# Fitting a nanobody to ribosomal protein uS8

An arginine in a loop is the landmark of this site on the target, small ribosomal subunit protein uS8 from Blochmanniella pennsylvanica. Around it lie other basic residues, a hydrophobic patch and the start of the target chain.

Target sequence: MSMQDSIADMLTTIRNGQISKKEKVCTPSSAMKVAIVHVLVEEGFIQKYNIKDSIKPTLEVFLKYYQKRKPVIDIIKRISRPGLRIYKKRKELPQVMSGMGIIIISTSKGVITDNRARQLNVGGEIICYVS

Starting binder, a 118-residue nanobody: EVQLVESGGGLVQPGRSLTLSCAASGFAVKDYRMGWYRQAPGKQRELVAAIVVVVTIYADSVKGRFTISRDNAKNSIYLQMNSLRPEDTALYYCAAGDDSDSDEEQYWGQGTQVTVSS

Predicted structure:
Amino acid sequence: MSMQDSIADMLTTIRNGQISKKEKVCTPSSAMKVAIVHVLVEEGFIQKYNIKDSIKPTLEVFLKYYQKRKPVIDIIKRISRPGLRIYKKRKELPQVMSGMGIIIISTSKGVITDNRARQLNVGGEIICYVS
Amino acid sequence: EVQLVESGGGLVQPGRSLTLSCAASGFAVKDYRMGWYRQAPGKQRELVAAIVVVVTIYADSVKGRFTISRDNAKNSIYLQMNSLRPEDTALYYCAAGDDSDSDEEQYWGQGTQVTVSS
Repeated sequence: MSMQDSIADMLTTIRNGQISKKEKVCTPSSAMKVAIVHVLVEEGFIQKYNIKDSIKPTLEVFLKYYQKRKPVIDIIKRISRPGLRIYKKRKELPQVMSGMGIIIISTSKGVITDNRARQLNVGGEIICYVS
Repeated sequence: EVQLVESGGGLVQPGRSLTLSCAASGFAVKDYRMGWYRQAPGKQRELVAAIVVVVTIYADSVKGRFTISRDNAKNSIYLQMNSLRPEDTALYYCAAGDDSDSDEEQYWGQGTQVTVSS
């Protein structure tokens, strides 16, 4: 009945790490996770990331805080999941009502934000929401 | 204590409309994945519609006919069901899930029956 979701695991690790005020968190590395974290860095939600290149590659995610204690990420939620994948065409892409958040989308042009997907005139799988 | 209470089910003729309501207590609906599921006799429970922050999701069979909405002030979600068909007959459940690793919703209501029959 339940399916394993390694992306949701990473998002939960990031969320819990920020609640605990950690400097960094670690998760097993994968191409999709790296692509997601890369977008998070570009959008200013995460400070940086490193990949420990070993037999079992590990993705280190360095968390970002305002004024030493307030997490930059307020909300991080999984949308598409293995048991129910969510795809949207370019015209169906959700509009972010807060103006501060992003939607990360896996597209034929790569893992990108909703704004970038509109610019490139593509849709894709709605991975997560971050604000 | 978390509770989900559905209402608005009933017997309706094909082609008519019905609105289901789900009142939540013990948590804020804006913070949870909220959804409507249905189960027809002899069938597995299936997702009908869900709302996660700003994203709405619909089963293909109801897309264009059903609309999910959320009212944060009333801590409720709704399902507007238009152009009802006999195959929409089912017990409809409201469900809520947090952002855990689980692929399953954590809280369920008791369900409200929708019967579409001429």

All structures and binding effects here are computed, not measured in a laboratory. Each step tests one or more swaps in the binder against the running best. Numbering is sequential along each chain, with no antibody scheme; CDR1, CDR2 and CDR3 are the binder's variable loops.

## 1. D103A

In CDR3, D103 rests against target S2 and hydrogen-bonds to the backbone of target G83. Which is predicted to bind more tightly, the D103A variant or the starting design?

Result: Neither; they look equivalent. Alanine trades those contacts for one with target M3, so the hydrogen bond seems dispensable. The start remains the running best.

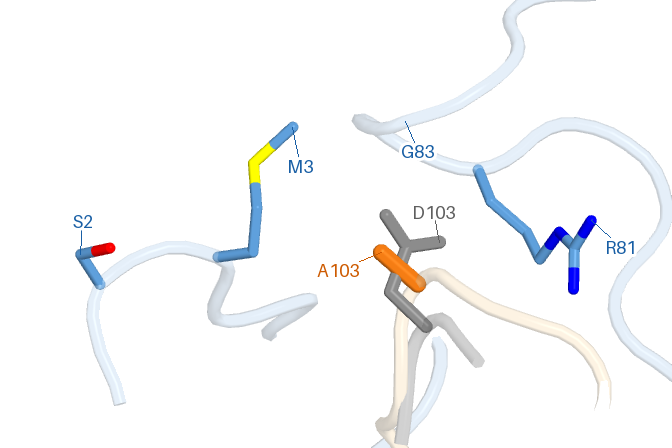
D103A near target S2, M3 and G83, with the old side chain gray, the new one orange and target residues blue. Throughout, dashed lines are the polar contacts of just the one model drawn; the description keeps to bonds found in a majority of the models.

## 2. V54F

V54 in CDR2 leans on target Y129. With V54F present, would the predicted binding be poorer?

Result: No, about as good as before. The ring also reaches target P94, V96 and I103, and binder D103 gains a hydrogen bond to the backbone of target M3. The cost of fitting a rigid ring may offset these gains. Valine stays.

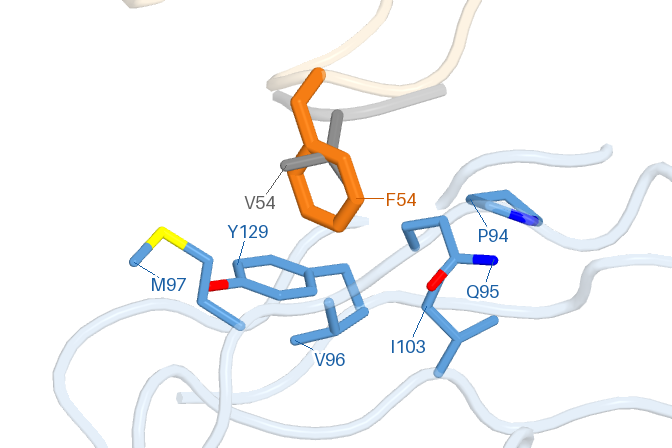
V54F beside target P94, V96, I103 and Y129.

## 3. D31E

D31 in CDR1 hydrogen-bonds through its backbone to target K77. Is predicted binding increased, decreased or unchanged by D31E?

Result: Unchanged. Glutamate preserves the charge and the backbone bond, which probably makes its extra length unimportant. The swap is not kept.

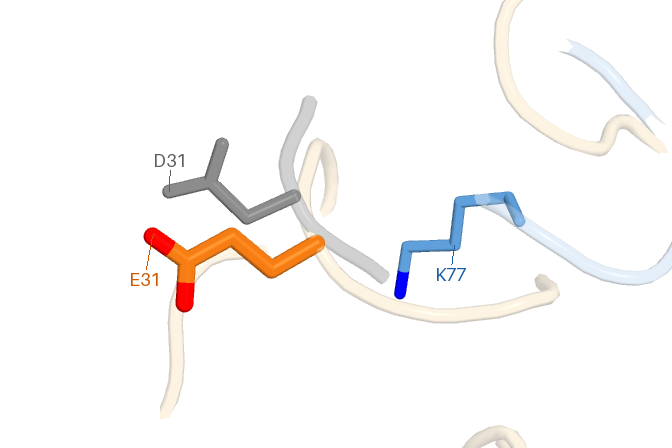
D31E beside target K77.

## 4. D101A

D101 in CDR3 sits near another negative charge, target D9. Should D101A be considered a predicted downgrade from the running best?

Result: No, an upgrade. Alanine only grazes target M3, Q4, D5, A8 and D9, so the gain probably comes from relieving repulsion. D101A is carried forward.

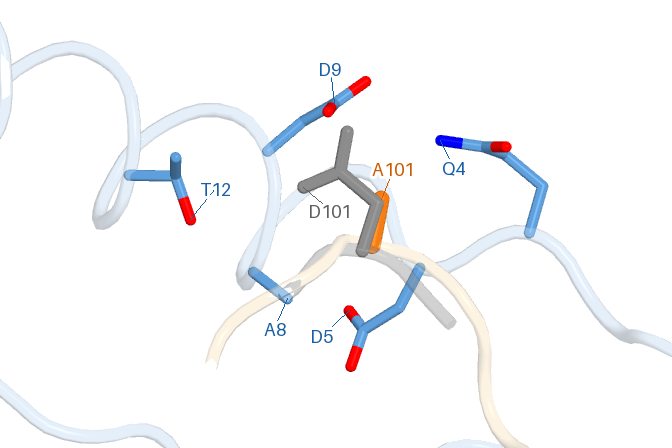
D101A near target D5, A8 and D9.

## 5. D31P, D99N and E105R

The backbone of binder D31 bonds to target K77. In CDR3, D99 forms salt bridges with target R15 and K77 and a backbone hydrogen bond to target T12, while E105 pairs with target R81. Would you expect D31P, D99N and E105R together to loosen the binder's hold?

Result: Yes, the predicted hold loosens greatly. The variant cannot be placed reliably, so its contacts are unknown. Losing three acids beside a basic surface could matter, as could proline's backbone constraint, but no swap is isolated. All are dropped.

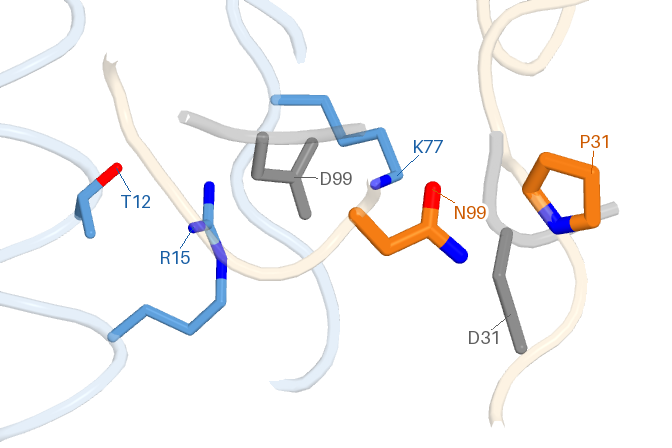
D99N and D31P laid onto the earlier design's pose, with target T12, R15 and K77.

## 6. A101V

Binder A101 lightly brushes the start of the target chain. Is A101V likely to strengthen binding?

Result: No, it is predicted to weaken it. Valine finds no lasting contact. Binder D99 gains a bond to the backbone of target R78 but loses its T12 bond, R15 packing and K77 salt bridge on the target. The branched side chain may shift CDR3. Alanine stays.

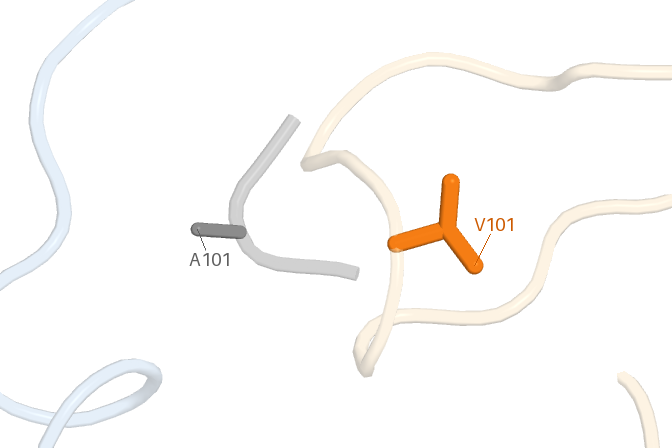
A101V, with the old binder laid onto the new pose.

## 7. V54M

Binder V54 still contacts only target Y129. Which is predicted to bind more tightly, the V54M variant or the running best?

Result: The V54M variant. Methionine keeps that contact and adds target P94 and I103, while binder I57 meets target L84. A flexible chain may settle into this hydrophobic patch more easily than phenylalanine does. V54M is carried forward.

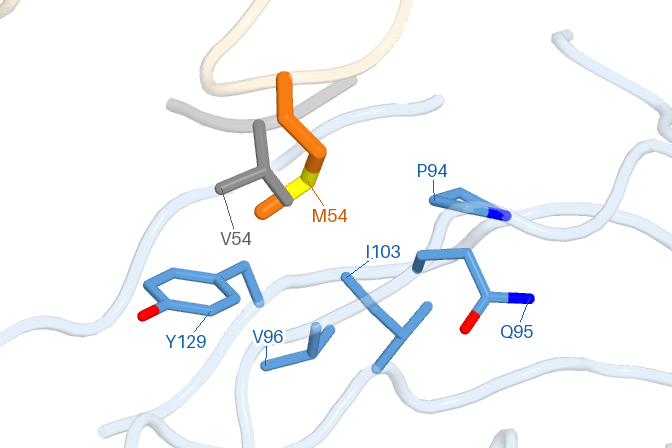
V54M beside target P94, I103 and Y129.

## 8. E105F

Binder E105 forms a salt bridge with target R81. Suppose E105F were present: would the modelled binder be a poorer one?

Result: No, a better one. Phenylalanine only skims target L84, which hardly explains the gain. Elsewhere, binder R33 bonds to the backbones of target R78 and I79. Binder D99 exchanges its bonds to target T12 and K77 for a salt bridge with R81, and binder D103 loses its packing against target M3. The benefit may therefore be indirect. E105F is kept.

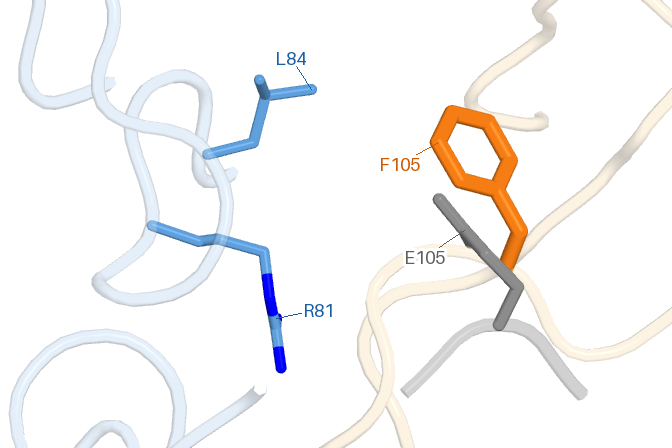
E105F near target R81 and L84.

## 9. R33K

R33 in CDR1 bonds to the backbones of target R78 and I79 and lies against target R81 despite their like charges. How would you classify the predicted effect of R33K on binding?

Result: Decreased. Lysine retains the repulsion but loses the bonds and packing, probably because it lacks arginine's reach and broad donor group. Binder L47 also loses target L84, and binder A101 and E104 lose a hydrogen bond and a salt bridge, respectively, to target R81. Arginine stays.

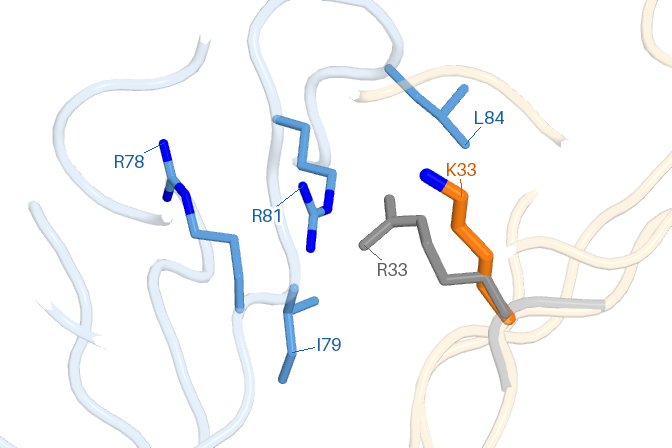
R33K near target R78, I79 and R81.

## 10. S102T

S102 in CDR3 makes glancing contact with target S2, M3 and R81. Does S102T count as a predicted downgrade?

Result: No, essentially a lateral move. Threonine brushes the same residues, so its added methyl seems to contribute little. Binder D99 gains a backbone bond to target R81 without evident benefit. The running best stands.

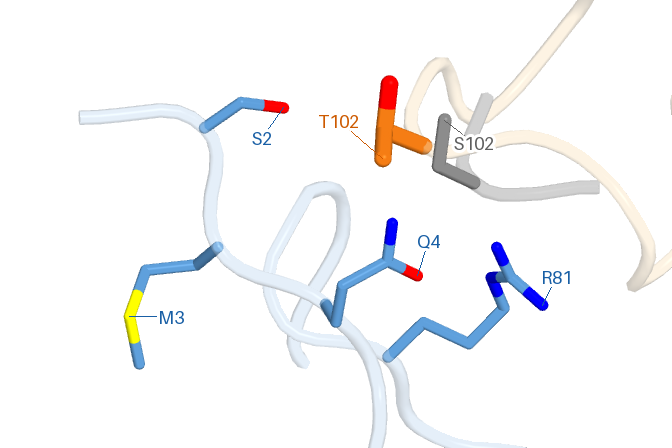
S102T near target S2, M3 and R81.

## 11. V52Y, S102V and E104S

V52 in CDR2 contacts target I79, and binder S102 skims target S2, M3 and R81. E104 in CDR3 lies along target R81, G83 and L84, forming a salt bridge with the arginine. Would you expect V52Y, S102V and E104S to loosen the hold?

Result: Yes, the modelled hold is far looser. Tyrosine still meets target I79 and valine meets target M3, but serine scarcely reaches glutamate's former partners. Binder V55 gains target I86, and binder F105 replaces L47 against target L84. The lost salt bridge or crowding by tyrosine could be responsible; this step cannot separate the swaps. None is kept.

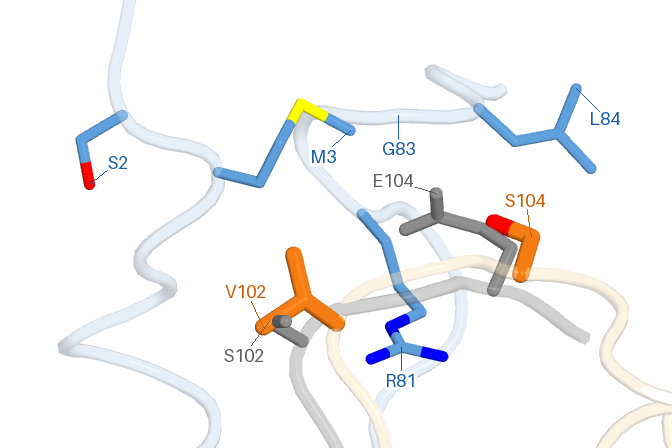
E104S and S102V near target M3, R81, G83 and L84.

## 12. R33Y, I57K and S102P

Binder R33 bonds to the backbones of target R78 and I79, beside the positive R81. I57 in CDR2 contacts target L84 and I86, while binder S102 remains loosely engaged. Are R33Y, I57K and S102P likely to strengthen binding?

Result: Yes, the prediction improves. Tyrosine keeps the R78 bond and lies against target K77 and R81 without repulsion. Lysine retains target I86 and bonds to the backbone of target R85. Proline meets target D5, and its backbone bonds to target R81 and G83.

Binder A50, M54 and V55 gain hydrophobic contacts, while L47 loses target L84, and D99 and A101 lose bonds to target R81. Charge relief and a stiffer CDR3 are plausible reasons, but the credit belongs to the group. All three are carried forward.

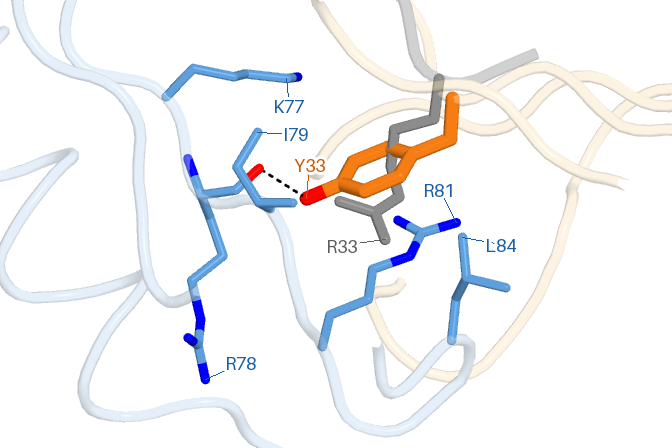
R33Y near target K77, R78, I79 and R81.

## 13. Y33L, A101F and E104L

Binder Y33 engages target K77, R78 and R81. Binder A101 grazes target S2 and R81, and the backbone of binder E104 bonds to that arginine. Which is predicted to bind more tightly, the variant with Y33L, A101F and E104L or the running best?

Result: The running best. On the target, the new L33 meets L84, F101 makes a backbone bond to R81, and L104 lies along R81, G83 and L84. Among other shifts, binder D98 loses its bond to target R81, and binder P102 leaves target D5. Losing tyrosine's contacts may contribute, though that is not tested alone. The swaps are dropped.

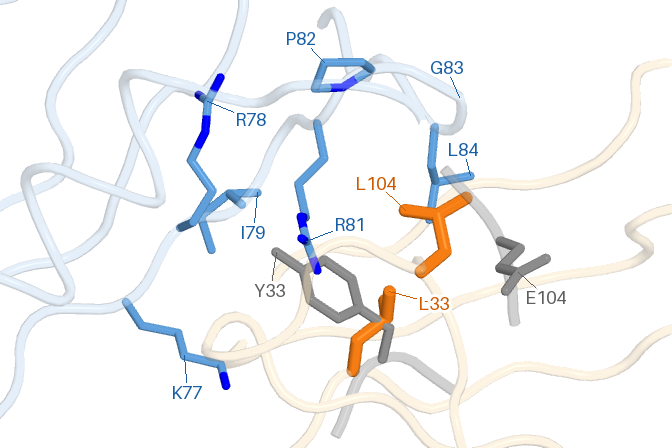
Y33L and E104L near target K77, R78, R81 and L84.

## 14. M54A

Binder M54 now spans target P94, V96 and Y129. With M54A present, would the modelled binder be a poorer one?

Result: Yes, a poorer one. Alanine retains only faint contact with target P94 and is probably too short to cover the patch. Methionine stays.

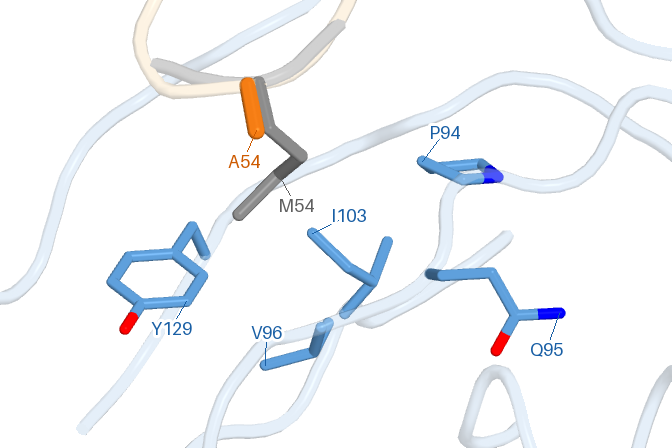
M54A beside target P94, V96 and Y129.

## 15. V55W

V55 in CDR2 nestles among target I79, I86 and P94. Would you expect V55W to loosen the hold?

Result: Yes, the predicted hold loosens greatly. No dependable bound arrangement emerges, so contacts cannot explain the loss, but tryptophan is plausibly too bulky for this space. Valine stays.

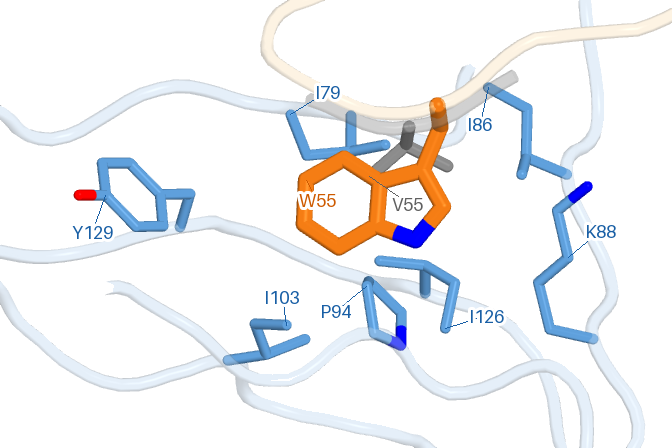
V55W with target I79, I86, K88 and P94.

## What this target wants

The overall best is the design from step 12, predicted to bind far better than the start. It carries R33Y, V54M, I57K, D101A, S102P and E105F.

Final sequence: EVQLVESGGGLVQPGRSLTLSCAASGFAVKDYYMGWYRQAPGKQRELVAAIVVMVTKYADSVKGRFTISRDNAKNSIYLQMNSLRPEDTALYYCAAGDDSAPDEFQYWGQGTQVTVSS

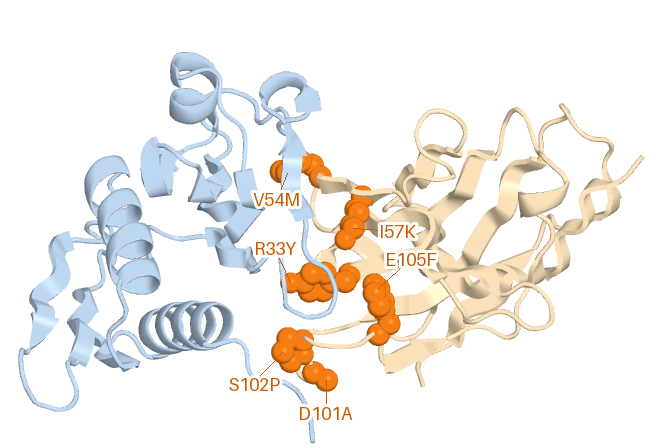
The final complex, with the target pale blue, the binder pale orange and side chains that differ from the start as orange spheres.

The predictions favor a hydrophobic CDR2, with binder V52, V53, M54 and V55 covering target I79, I86, P94, V96 and Y129. Position 54 does best with a long, flexible side chain, and position 55 with a compact one.

Along target K77 to R85, they favor hydrogen bonds involving backbone atoms. Binder position 33 appears to need a side chain that can bond to the backbone of target R78, and Y33, K57 and P102 are favored as a set. The backbones of binder D98, P102 and E104 engage target R81, while binder D31 and D99 hold target K77. In CDR3, alanine suits position 101, and phenylalanine outranks glutamate at 105.

The predictions argue against aspartate or valine at binder position 101, lysine at 33, alanine at 54 and tryptophan at 55, and they suggest caution about removing several acids at once beside this basic surface.